Scientist: The target is protein lgg-2 from Caenorhabditis elegans: MSGNRGGSYISGIVPSFKERRPFHERQKDVEEIRSQQPNKVPVIIERFDGERSLPLMDRCKFLVPEHITVAELMSIVRRRLQLHPQQAFFLLVNERSMVSNSMSMSNLYSQERDPDGFVYMVYTSQPAFG

The starting minibinder is: SEEKFREALEELFEAILKENPSFTEQELENFKIYAEEIREIYKKYTDPEEREELLDDFREVFEDWFNLYGKGEPPSPEIRELFEKLMEELRKQ

Predicted structure:
């Protein structure tokens, strides 16, 4: 049993952002971020639990322009991880979902945002099957 | 400098275990693995702003991790100082 680790695909060698940071603090994080950059979408992007071939990213909190697409975000993350163009890379939203690559971040936010105000994503080298 | 980074980690963990017996060896080992991955990322960066942003995030993760497994008690001044010593060893990479 995971205890305080939840039942999500988000678990690494340390607790995920959602597991380690209380809801009230996460909500305050979003409020502070959005007060400074209100036209950006606050996103948490973490490595999928058990992922063995993709590297850890340097941070989990990102501010993403609301007009870019999921495909563009995937490209940004691939570049940040310095992935070879042929390396398998998938971005899952809210524990399970692959979303349309053409979806804008503003639409994703309206459809998938967490009650705390973040959109939660994980990256993996394996196809998503729920 | 790799040896000094690991020595700083061990010193930090000794202090944590002494003052906060709620921590398990597995939790410390997991944080060690995470800290080593952060060190590898840090070595790849050359831009001072990116380096400082990584260190800020590393500190936030440490504080959250400590609060979670330390039963809500904040790190003591000694533990904070030892963590900052670890951060200084990172800056030497």
């Amino acid at each position: 049993m995971s205890g305080n680790r939840g039942g999500s695909y988000i678990s690494g060698i340390v607790p995920s952002f959602k597991e380690r940071r209380p809801f009230h603090e996460r909500q305050k994080d979003v409020e502070e971020i959005r007060s400074q950059q209100p036209n950006k979408v606050p996103v948490i992007i973490e490595r999928f639990d058990g992922e063995r071939s993709l590297p850890l990213m340097d941070r989990c909190k990102f501010l993403v322009p609301e007009h870019i697409t999921v495909a563009e975000l995937m490209s940004i993350v691939r570049r940040r991880l310095q992935l070879h163009p042929q390396q398998a890379f998938f971005l899952l939203v809210n524990e399970r979902s692959m979303v349309s690559n053409s979806m804008s971040m503003s639409n994703l936010y309206s459809q998938e945002r967490d009650p705390d105000g973040f959109v939660y994503m994980v990256y993996t080298s394996q196809p998503a099957f729920g | 400098s790799e040896e000094k980074f690991r020595e700083a980690l061990e010193e930090l963990f000794e202090a944590i275990l002494k003052e906060n017996p709620s921590f398990t060896e597995q939790e410390l080992e997991n944080f060690k693995i995470y800290a080593e991955e952060i060190r590898e990322i840090y070595k790849k960066y050359t831009d001072p702003e990116e380096r400082e942003e990584l260190l800020d995030d590393f500190r936030e993760v440490f504080e959250d991790w400590f609060n979670l497994y330390g039963k809500g008690e904040p790190p003591s001044p000694e533990i904070r100082e030892l963590f900052e010593k670890l951060m200084e060893e990172l800056r030497k990479q």

Colleague: Every structure and outcome here reflects how a predictive model sees the interface, and none is a laboratory measurement.

Scientist: What does E53→L do in the binder's third helix?

Colleague: It is predicted to be tolerated, with no gain, so the parent sequence stays. Leucine still rests against target R59 but loses the salt bridge. Binder E50 now pairs with target R59 and R80, which may compensate.

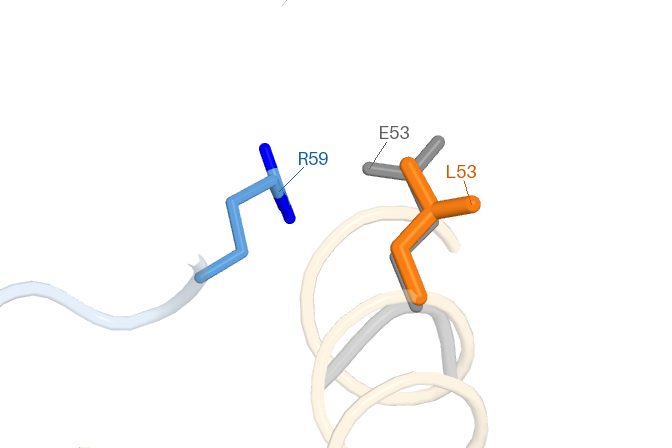
E53→L beside target R59, with the old side chain gray, the new one orange and the target blue. Dashes in these pictures mark polar contacts in a single prediction; a bond that most other predictions lack is treated as absent in the text.

Scientist: What about F31→V + I33→L + D64→Y?

Colleague: This variant is predicted to impair binding severely and is dropped. In the parent sequence, F31 grazes target V14, I33 lies against target I13, and D64 forms salt bridges with target R20 and R21. Tyrosine cannot supply that negative charge, a plausible cause, but the variant cannot be placed reliably and no change is isolated.

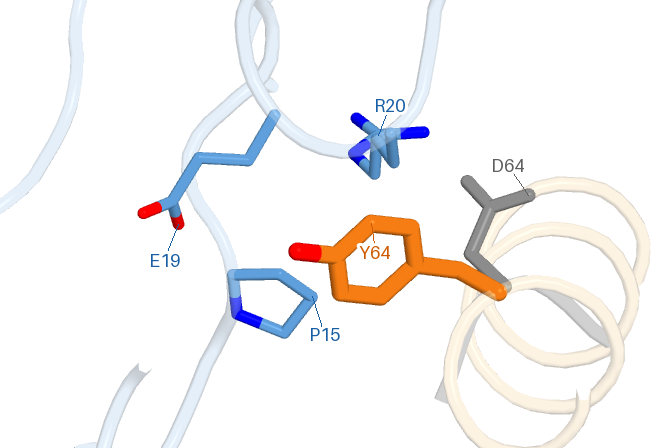
D64→Y near target P15, E19 and R20, with the old binder laid onto the new pose.

Scientist: How does I38→M + I41→V + D57→N fare?

Colleague: It is predicted to improve binding and becomes the parent sequence. In helix 2, methionine reaches target L56 and D58, where isoleucine only brushed L56, while the smaller V41 keeps its contact with L56. In helix 3, N57 stays against target R59 and adds a hydrogen bond to the backbone of target D58. Better filling and less negative charge near that aspartate could both contribute.

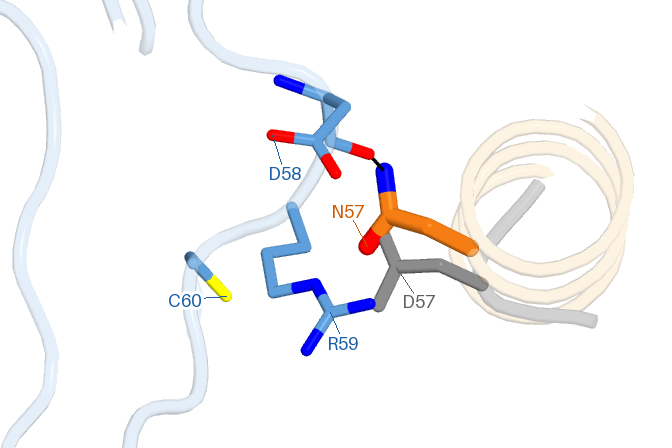
D57→N with target D58, R59 and C60.

Scientist: And E53→T + L54→K, both in helix 3?

Colleague: The calculation is indifferent, so neither is kept. Lysine adds a salt bridge to target D58, which leucine simply touched, but sits near the positive target residues R59 and R80. Threonine gives up the bridge to R59. Gains and losses may cancel.

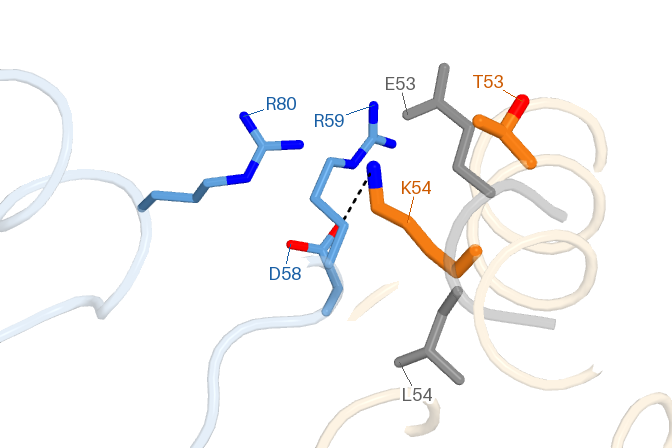
E53→T + L54→K with target D58, R59 and R80.

Scientist: What happens with M38→V + Y45→R?

Colleague: The pair is disfavored by the calculation and set aside. Valine scarcely reaches target L56, and binder V41 loses that contact too. In the binder's loop, arginine replaces tyrosine's hydrogen bond and packing against target D58 with a salt bridge. The new charge pair apparently cannot make up for the looser fit.

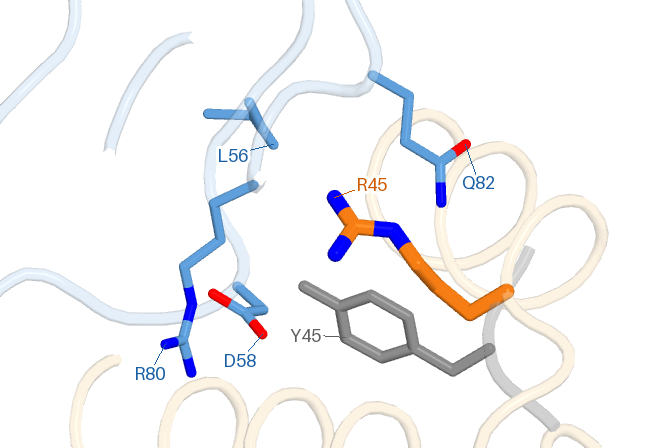
Y45→R with target L56, D58, R80 and Q82.

Scientist: What does N57→A do alone?

Colleague: It is predicted to be tolerated, and the parent sequence keeps N57. Alanine still touches target R59 but loses the hydrogen bond to target D58's backbone, while binder Y69 gains one to the backbone of target N4. Asparagine's bond therefore looks dispensable.

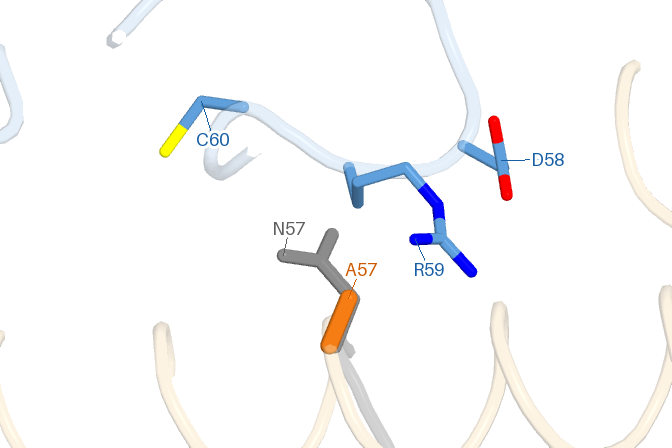
N57→A with target D58, R59 and C60.

Scientist: How about Y34→L + L54→R + W65→I?

Colleague: This combination is predicted to be damaging and is not kept. Y34, in helix 2, nestles against target I10, V14 and L56, whereas leucine meets target Y9 in a shifted pose. Binder E37 also loses its salt bridge to target R47. R54 does pair with target D58, though near the target's R59 and R80, and I65 fits closer to target V14 and P15 than tryptophan did. Losing the ring at 34 may drive the shift, but the changes are confounded.

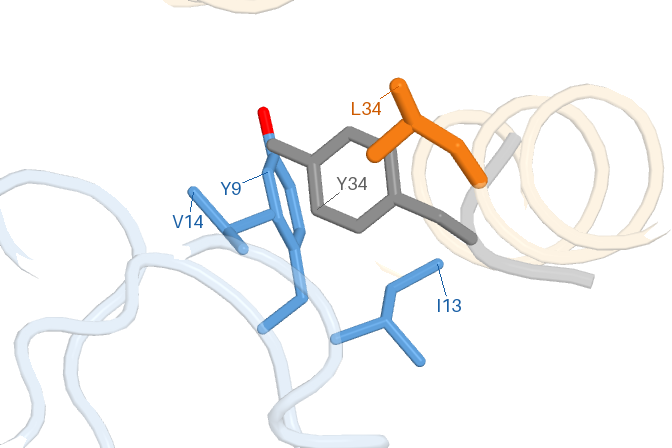
Y34→L near target Y9, I13 and V14, with the old binder laid onto the new pose.

Scientist: And Y34→F + V41→H?

Colleague: It is predicted to impair binding, so the parent sequence stands. Of tyrosine's partners, phenylalanine retains only target V14. Histidine trades valine's packing against target L56 for a hydrogen bond to its backbone and contact with target M57 and D58. Binder M38 also leaves L56, and binder E37 loses its bridge to target R47. Either the missing hydroxyl or the bulkier histidine could be responsible.

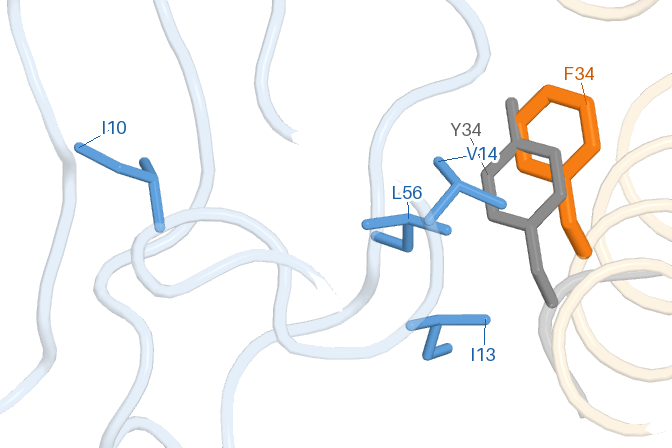
Y34→F with target I10, I13, V14 and L56.

Scientist: What comes of N20→Y + I33→K?

Colleague: The pair is predicted to be neutral and is not adopted. Binder loop position 20 has no lasting contact with either side chain. At 33, lysine only skims target I13, where isoleucine sat firmly, suggesting that this hydrophobic contact matters little.

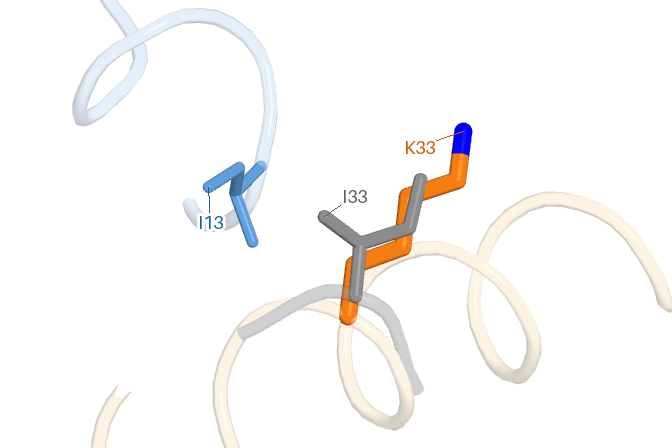
I33→K beside target I13.

Scientist: What about Y34→A alone?

Colleague: It is predicted to be severely damaging and is discarded. Alanine makes only glancing contact with target I10, I13 and V14 and no longer reaches L56. Binder N30 also loses its hydrogen bond to the backbone of target I13. This isolates position 34, where a large ring seems needed to span the target's hydrophobic loop residues.

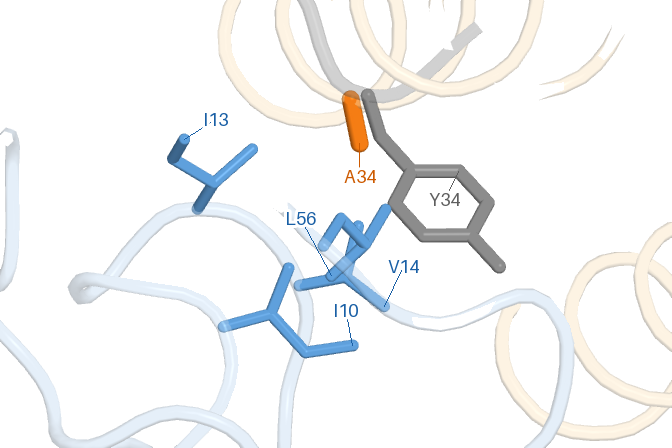
Y34→A with target I10, I13, V14 and L56.

Scientist: And its neighbor, I33→M?

Colleague: Predicted binding is about the same, so isoleucine stays. Its close contact with target I13 gives way to light touches on target M1 and I13, again suggesting a permissive position.

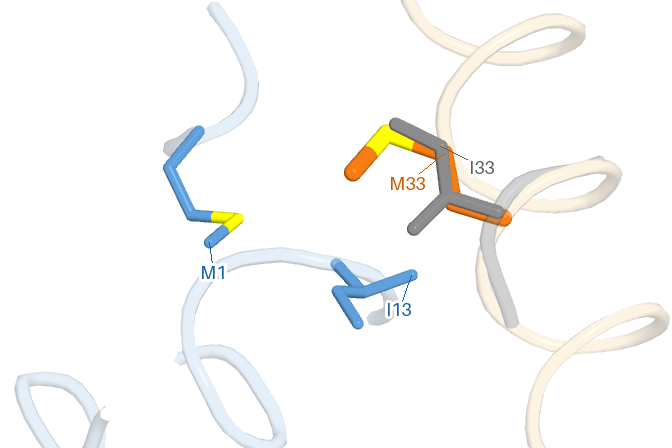
I33→M with target M1 and I13.

Scientist: How does N30→Y, also in helix 2, fare?

Colleague: It is predicted to be tolerated but is not carried forward. Tyrosine still lies against target I13, without asparagine's backbone hydrogen bond. Binder M38 and V41 lose target L56, while binder Y34 exchanges target I10 for I13. The contacts do not explain why these losses cost so little.

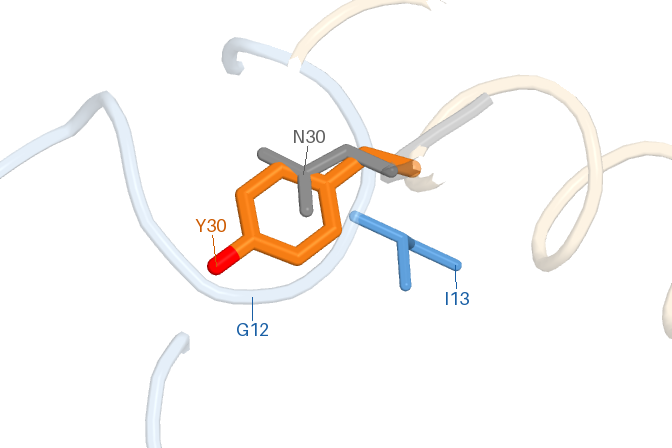
N30→Y with target G12 and I13.

Scientist: What happens with E37→L + W65→F?

Colleague: The calculation strongly disfavors it, and it is dropped. Leucine keeps contact with target L56 but cannot form glutamate's salt bridge to target R47. Phenylalanine loses tryptophan's faint contact with target V14 and P15, and binder Y34 comes away from target I10 and L56. The bridge may hold helix 2 in position, although W65→F could share the blame.

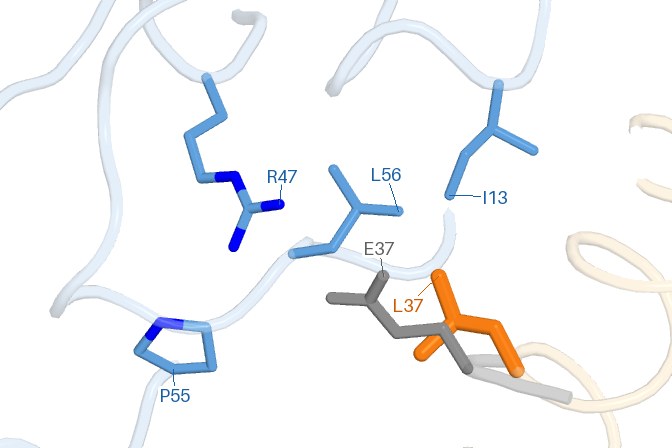
E37→L with target I13, R47, P55 and L56.

Scientist: What does L54→P do?

Colleague: It is predicted to be slightly advantageous and joins the parent sequence. Proline, like leucine, rests against target D58, but binder E53 no longer sits close to that like charge. Proline usually strains a helix, yet here a small local adjustment might ease repulsion. That is tentative, since binder N30's hydrogen bond to target I13 is also lost.

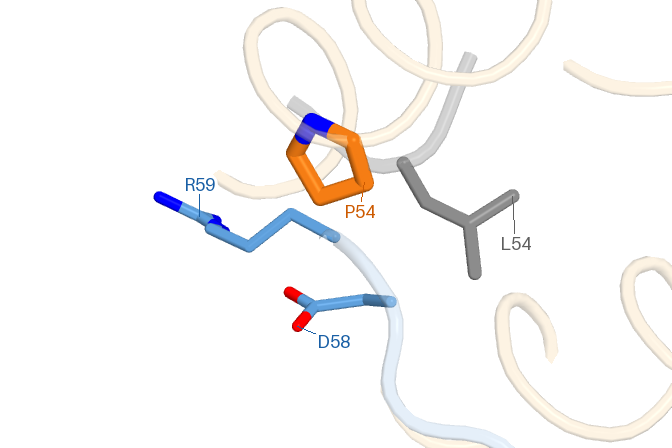
L54→P with target D58 and R59.

Scientist: And E2→S + I33→K?

Colleague: This variant is slightly favored by the calculation and becomes the parent sequence. Position 2, in helix 1, makes no persistent target contact before or after, and lysine loosens the contact with target I13. The contacts do not explain the gain, and neither change can take the credit alone.

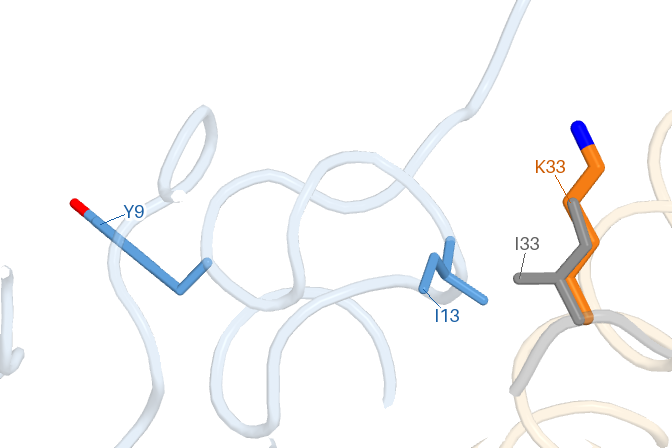
I33→K with target Y9 and I13.

Scientist: Which design is best overall?

Colleague: The one carrying E2→S + I33→K + I38→M + I41→V + L54→P + D57→N. It has a confidently modelled interface and is predicted to bind far better than the start: SSEKFREALEELFEAILKENPSFTEQELENFKKYAEEMREVYKKYTDPEEREEPLDNFREVFEDWFNLYGKGEPPSPEIRELFEKLMEELRKQ

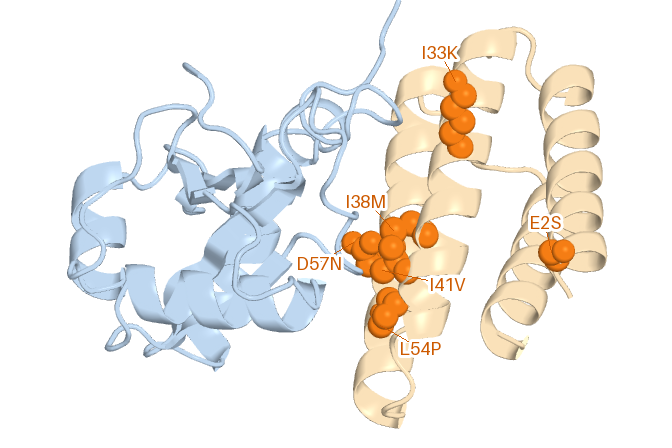
The final complex, with the target pale blue, the binder pale orange and side chains that differ from the start as orange spheres.

Scientist: What does this target want from a binder?

Colleague: On helix 2, the predictions favor tyrosine at 34 against target V14 and L56, and glutamate at 37 paired with target R47. Around target L56 and D58, they favor uncharged, close-fitting side chains: binder M38, V41, Y45, P54 and N57, with alanine also tolerated at 57. Several of these are supported only in combination.

Along helix 3, the best design pairs E60 with target K61 and D64 with target R20 and R21, while binder L68 and Y69 cover target P15, though none of these is tested alone. Binder positions 30, 33 and 53 are more forgiving.

The predictions argue most directly against stripping the ring from binder position 34. They also disfavor the combinations that remove the acid at 37 or 64, shorten M38 or put histidine at 41, and no variant adding a positive charge beside target D58 comes out ahead.